# Designing a minibinder against a Thermoplasmata DUF2250 protein

The target is a DUF2250 domain-containing protein from a Thermoplasmata archaeon.

Target sequence: MYRHPKWMIMMAERELRELVLEILREEGDLTIAGMVRQLDKRGVKHHRLTVTGYLHAMADMGYLEVRSVPPAKLFSLRSSPKRTLYGVVGECARRITGGVGPSAVELTVGTLERVLDRPVFMSEVAEAGFTRTGNLRQLGKKERAEVAKHLEKCGVDVREGEPMFRAREVDTEKVDRLLDEALLDAMDARGERPREVVQTALTLEQFG

Starting binder: MRREERRVLRELLEEARRYRARREAALREIGRGPDEDVSLDAIIAILKAPFYARLVRRAERILRRA

Predicted complex (target, then binder):
Amino acid sequence: MYRHPKWMIMMAERELRELVLEILREEGDLTIAGMVRQLDKRGVKHHRLTVTGYLHAMADMGYLEVRSVPPAKLFSLRSSPKRTLYGVVGECARRITGGVGPSAVELTVGTLERVLDRPVFMSEVAEAGFTRTGNLRQLGKKERAEVAKHLEKCGVDVREGEPMFRAREVDTEKVDRLLDEALLDAMDARGERPREVVQTALTLEQFG
Amino acid sequence: MRREERRVLRELLEEARRYRARREAALREIGRGPDEDVSLDAIIAILKAPFYARLVRRAERILRRA
């Protein structure tokens, strides 16, 4: 999980993303050419095609809105009403898988299962930003009843008839990557930096 | 060298224990509802618990090899 290149790459990728978001916060909306110019003003030079791909990827991941005003496309910040655990995980899953398809849904539910230590409700899938369940495994009557009984003892409200799901296939490395990215997103939102012991622990790996 | 490694492991274990406990309280705060405005602190606690658990396992592996 904590291979130094992966963690360092995630931090570097976050720096460019935050710069693009900052620029759009100042400018409102921009064309691709406008973004190239704004990055250049800040000493960050990229080929126009690179910026094109990056902006579309950010839009696909849910960071940006794209509006077509022919012959151009305008990119702006996507409005984000609330931050929830489900929304953070869903956004990260869309980034990791590159879309809103079945693999994003399955990664989301697999991650939530691990974090919540229980199956995931239909309403939680919806809160994470998905309208379809893809290839998730819906709990059958017997398993649902057993899980519901346990959850009610733990104080979790279980609505009668609401479907519950588990992920069918779980890529553990993608789940770990998602959890790291989600944590970094949440810490960035609070202005929190990783503790020095984390930095030292990663350095020990290099010498051990 | 081993003194520093043991110090790091001790600190990671303390954080892992702290966030294991905080995760349970944070899960109660989250509850179940999509309507709930969960505090950012609760979200961070839930995510830090597995993070520190993974770091502890990594540090233990390094110390065992040494």

All structures and binding changes here are computational predictions, not measurements.

## The helices and the contact with target R190

The first candidate combines E15L, E36G, D41E and R61E, and is predicted to boost binding. On binder helix 2, E41 keeps the salt bridge to target R190 and also packs against it, plausibly thanks to its extra methylene. L15 gives up a salt bridge to target R195, while G36 and E61 make no lasting contact. No single substitution can take the credit, but all four carry forward as the reference.

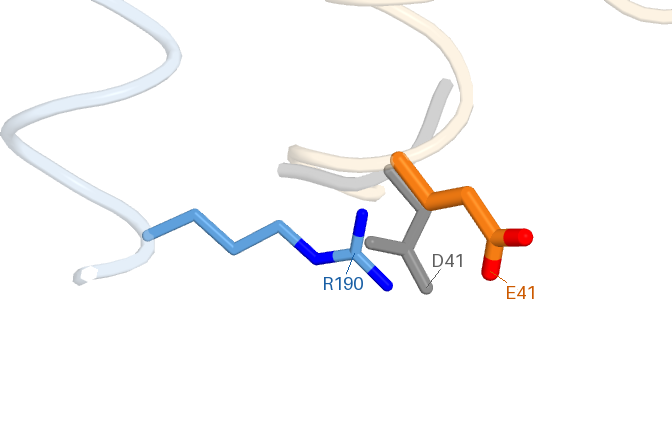
D41E beside target R190, with the old side chain gray, the new one orange and target residues blue. In every panel, a dashed line is a polar contact in that particular model; the description keeps to bonds found in a majority of the models.

E41Y, R54N and A59M together are predicted to be very harmful. No reliable pose emerges. In the reference, E41 pairs with target R190 and R54 with target D180, whereas A59 only grazes the target. Losing both charge pairs is a likely cause.

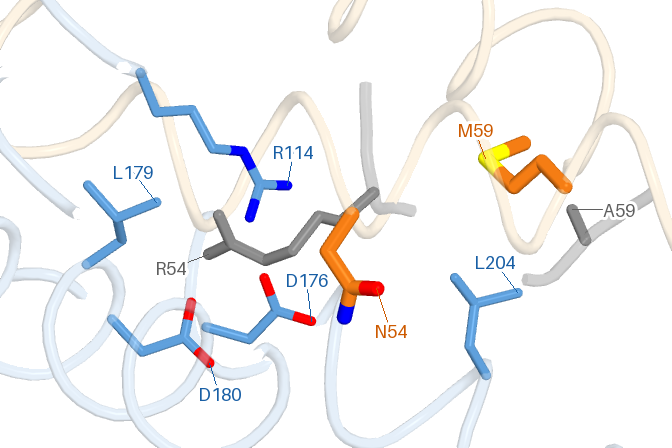
R54N and A59M overlaid on the earlier pose, near target R114, D176, L179, D180 and L204.

With E4K, V8E and E41L, predicted binding diminishes sharply. The binder again cannot be placed with confidence. Leucine cannot form the bridge to target R190, and V8E puts a charge where helix 1 rests on target F207. Either could be costly.

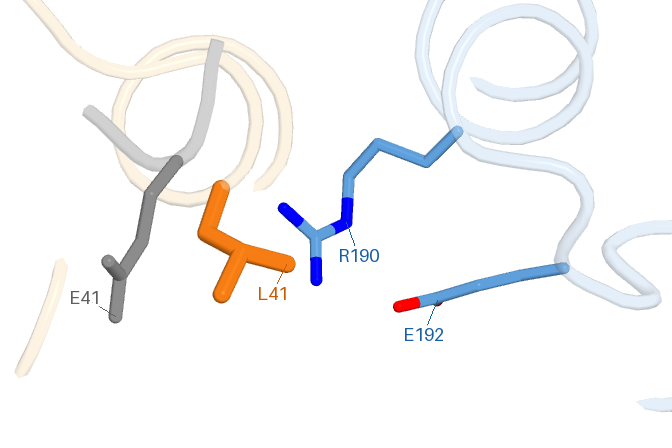
E41L near target R190 and E192.

## The hydrophobic face of helix 2 and the loop before it

I44M with R54N makes a much poorer predicted binder. M44 keeps the isoleucine's contacts with target A186, M187 and R190 and adds L183. N54, however, loses the bridge to target D180 and the packing on L179. That makes R54N the more obvious suspect, although methionine's flexibility may also cost something.

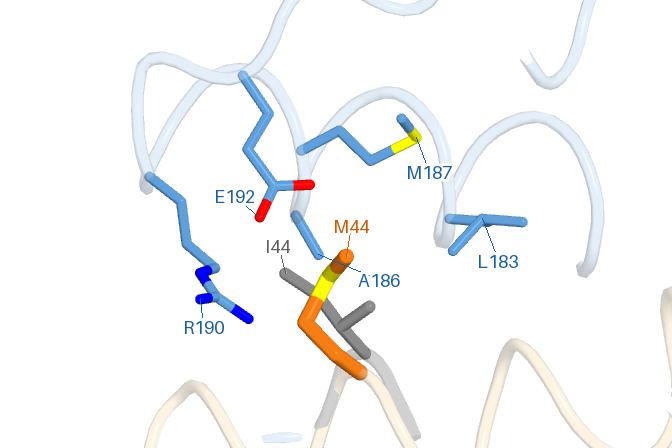
I44M among target L183, A186, M187, R190 and E192.

The next candidate, I46F, F51Y and Y52N, is predicted to be severely harmful. Its pose is uncertain. In the reference, I46 lies on target L85, Y52 hardly touches the target, and F51 sits among target W7, L183 and V197. A hydroxyl may suit that nonpolar site poorly, though the bulk of F46 could also be responsible.

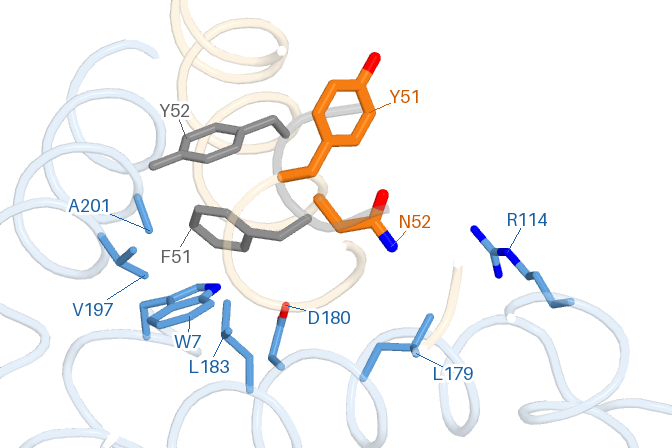
F51Y and Y52N overlaid on the earlier pose, with target W7, L183 and V197 among the residues shown.

I30L, G33N and D35N give a better predicted binder. L30 and N35 only brush the target, and N33 has no persistent contact. Binder G31 gains a backbone hydrogen bond to target D157, while binder R32 loses its bridge to target E162. A more favorable loop shape is possible, but the contacts offer no clear explanation. This becomes the reference.

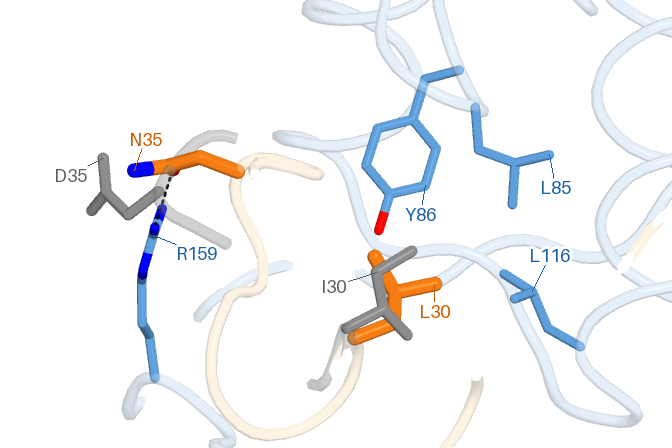
I30L and D35N near target L85, Y86, L116 and R159.

Pairing R2L with I44Q is predicted to diminish binding greatly. Binder position 2 stays off the interface. Q44 keeps the isoleucine's neighbors and adds a hydrogen bond to target E192, which may not repay the cost of taking an amide out of water and placing it against target A186 and M187.

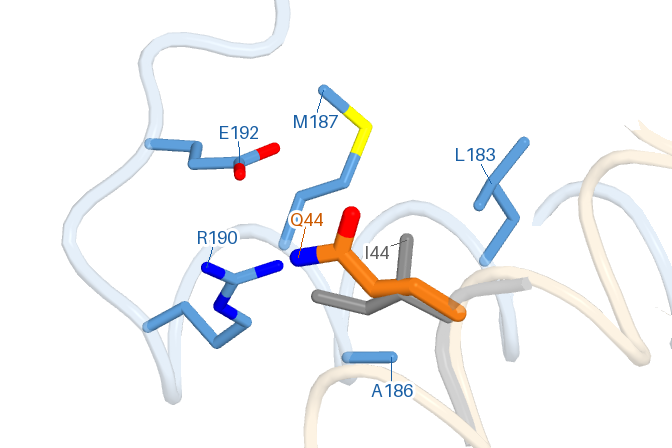
I44Q with target L183, A186, M187, R190 and E192.

P34W, L40E and L47F are predicted to be harmful as a set. W34 reaches target F121 and V156, but the backbone hydrogen bond to target Y86 disappears. F47 extends to target V88, V89 and L179. E40 largely abandons the leucine's packing on target A189 and R190. Extra aromatic contacts do not guarantee a better fit.

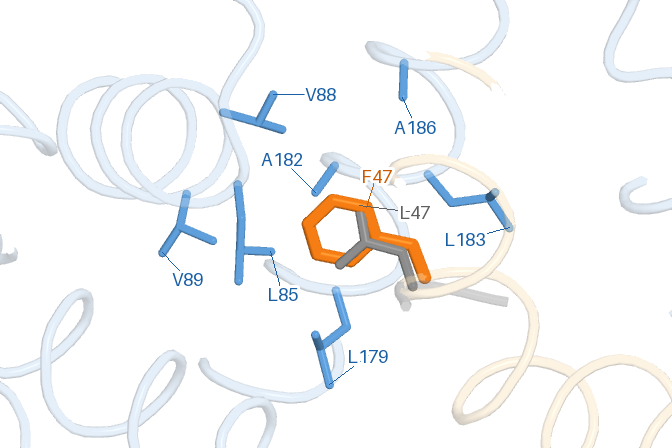
L47F among target L85, V88, V89, L179, A182, L183 and A186.

## The target's C-terminal helix and neighboring patches

E5I with G36N is predicted to be harmless, with no real gain either. I5 lies against target F207 as the glutamate did, binder V8 slips off that ring, and N36 loses the glycine's faint contacts. These edge positions appear tolerant, and the reference stays unchanged.

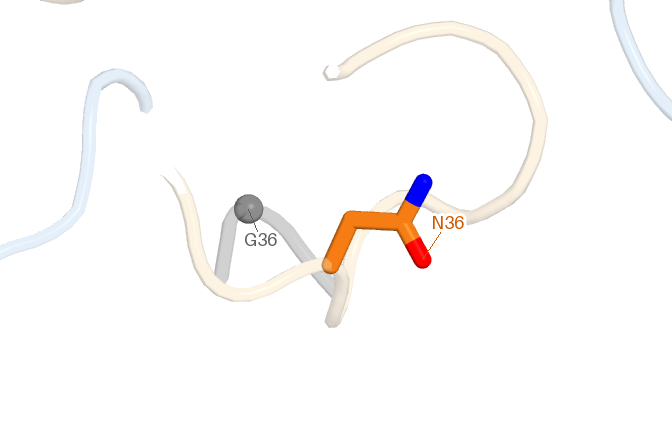
G36N with the old binder overlaid on the new pose and no target residue close enough to draw.

Predicted binding diminishes steeply with E4L, L12M and L55Y. The binder shifts, and all three positions lose their contacts: 4 with target F207, and 12 and 55 with target T200 and L204. Tyrosine may be too broad for the space against this target helix, though it is never tested alone.

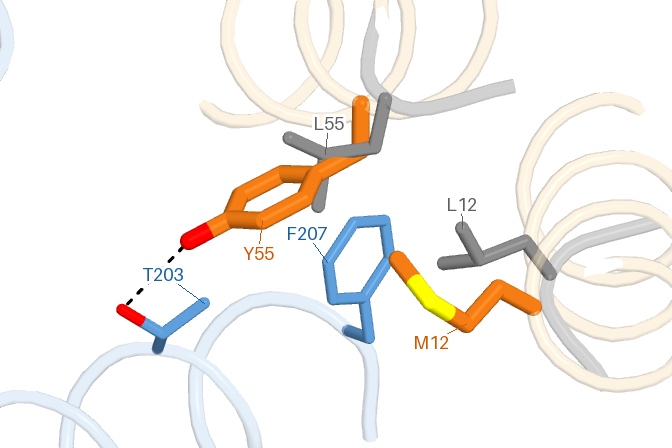
L55Y and L12M near target T203 and F207, with the old binder overlaid on the new pose.

The candidate with L40E, I43F and I44L is a poorer predicted binder. E40 now forms a salt bridge to target R190, and F43 adds target V88 and A186, but L44 loses target M187. The pose moves, taking helix 1 off target F207. The reshaped hydrophobic face seems to seat less well despite the new charge pair.

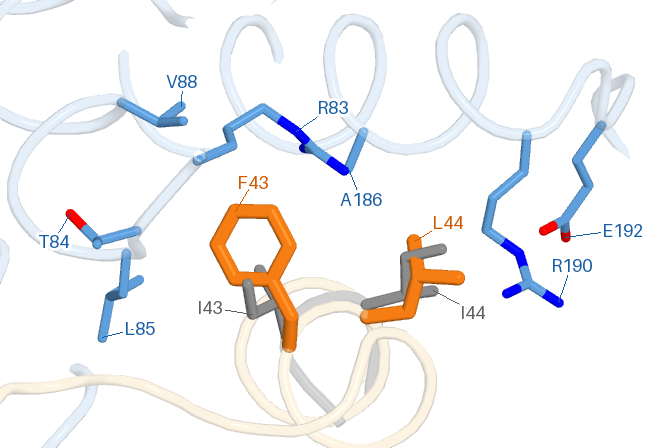
I44L and I43F near target T84, L85, V88, A186 and R190.

P50L and L55M are predicted to be helpful. Proline barely reached target L179, whereas L50 packs against both L179 and V115. Replacing proline also restores a backbone NH, which may steady helix 2. The unbranched M55 keeps the contacts with target T200 and L204. Elsewhere, binder R23 gains a hydrogen bond to the backbone of target R114, and binder L27 meets target L116. L50 looks the likelier contributor, but the two are not separated, and both enter the reference.

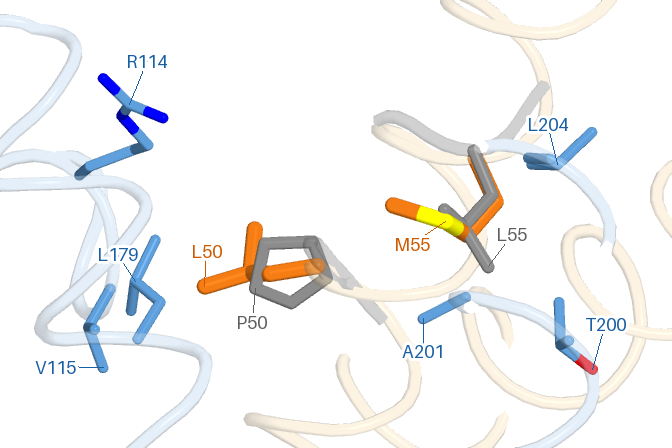
L55M and P50L with target R114, V115, L179, T200, A201 and L204.

## Contacts on both binder helices

Combining L12I, R23G and A42V is predicted to diminish binding. I12 adds target T200 to its contact with L204, and V42 stays clear of the target. G23 loses the arginine's hydrogen bonds to the backbone of target R114 and V115. Glycine also favors helices poorly, so this substitution plausibly costs twice.

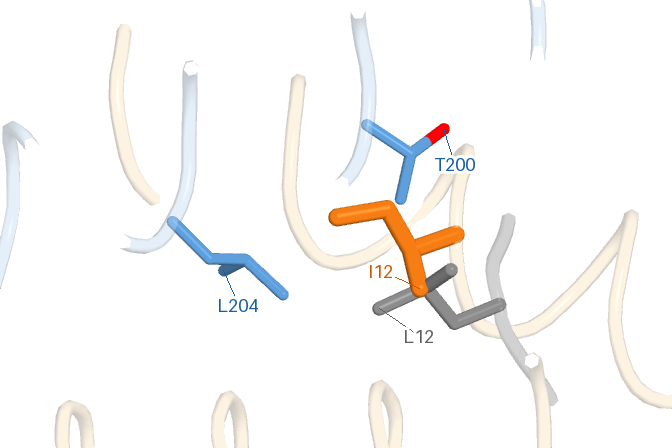
L12I beside target T200 and L204.

E5T, L47N and F51T yield a far poorer predicted binder. No dependable pose is found. In the reference, L47 covers target A182 and L183, and F51 touches target W7, L183, V197, T200 and A201. Small polar replacements probably strip away the center of the hydrophobic interface.

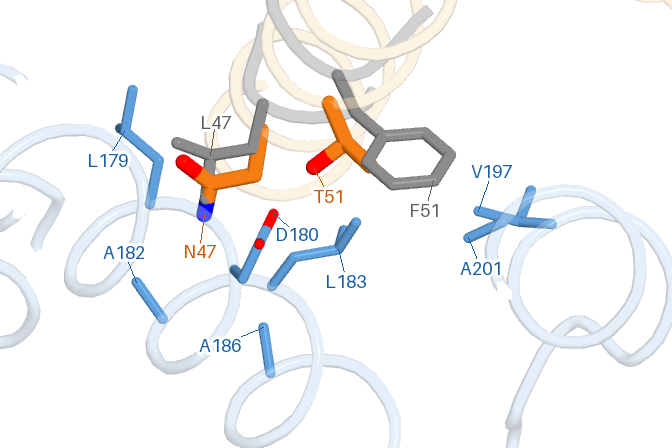
F51T and L47N near target A182, L183, V197 and A201.

R23V, G36Y, I43V and I44H are predicted to be highly harmful. V23 loses the hydrogen bonds to the target backbone, and V43 keeps target L85 but loses T84. Y36 gains packing on target Y86. H44, like Q44 earlier, hydrogen-bonds to target E192 while bringing polar atoms into a largely nonpolar patch. The losses presumably outweigh both new contacts.

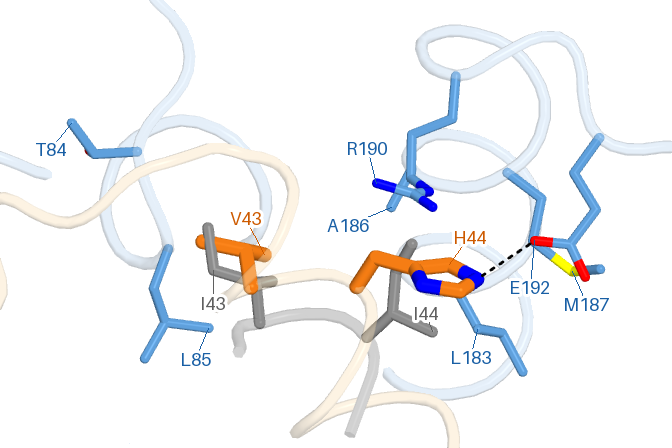
I44H and I43V near target T84, L85, A186, M187, R190 and E192.

## What the target wants from a binder

The best design is the reference established by P50L and L55M. It also carries E15L, I30L, G33N, D35N, E36G, D41E and R61E, and is a far better predicted binder than the start, with a confidently modelled interface.

Final binder: MRREERRVLRELLELARRYRARREAALRELGRNPNGDVSLEAIIAILKALFYARMVRRAEEILRRA

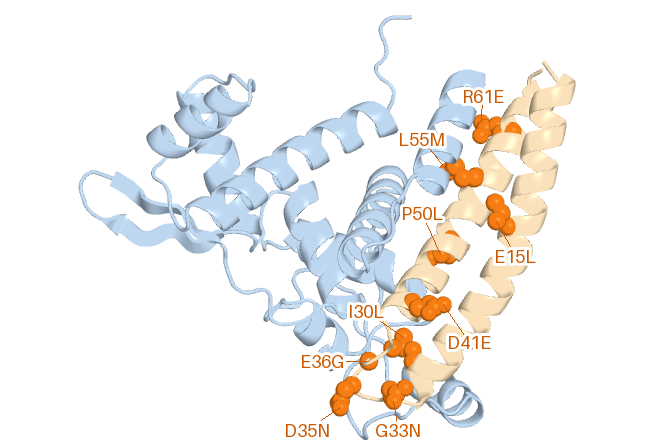
The final complex, with the target pale blue, the binder pale orange and side chains that differ from the start as orange spheres.

Because substitutions always came in groups, preferences at single positions are inferences. The predictions favor a hydrophobic face on binder helix 2: L40, I43, I44, L47 and F51, with leucine at 50 reaching target V115 and L179. An aliphatic side chain such as methionine at 55 suits target T200 and L204, while helix 1 rests on target L204 and F207.

Around that core, they favor glutamate at binder position 41 for target R190, arginine at 54 for target D180, and arginine at 23 for the target backbone at R114 and V115. Binder positions 5 and 36 appear to allow some freedom.

The predictions argue against removing those charged anchors, placing polar residues at 44, 47 or 51, or putting glutamate at 40. Larger aromatics at 43, 46, 47 and 55 also deserve caution, since each appears only in candidates predicted to bind less well, even when it adds contacts.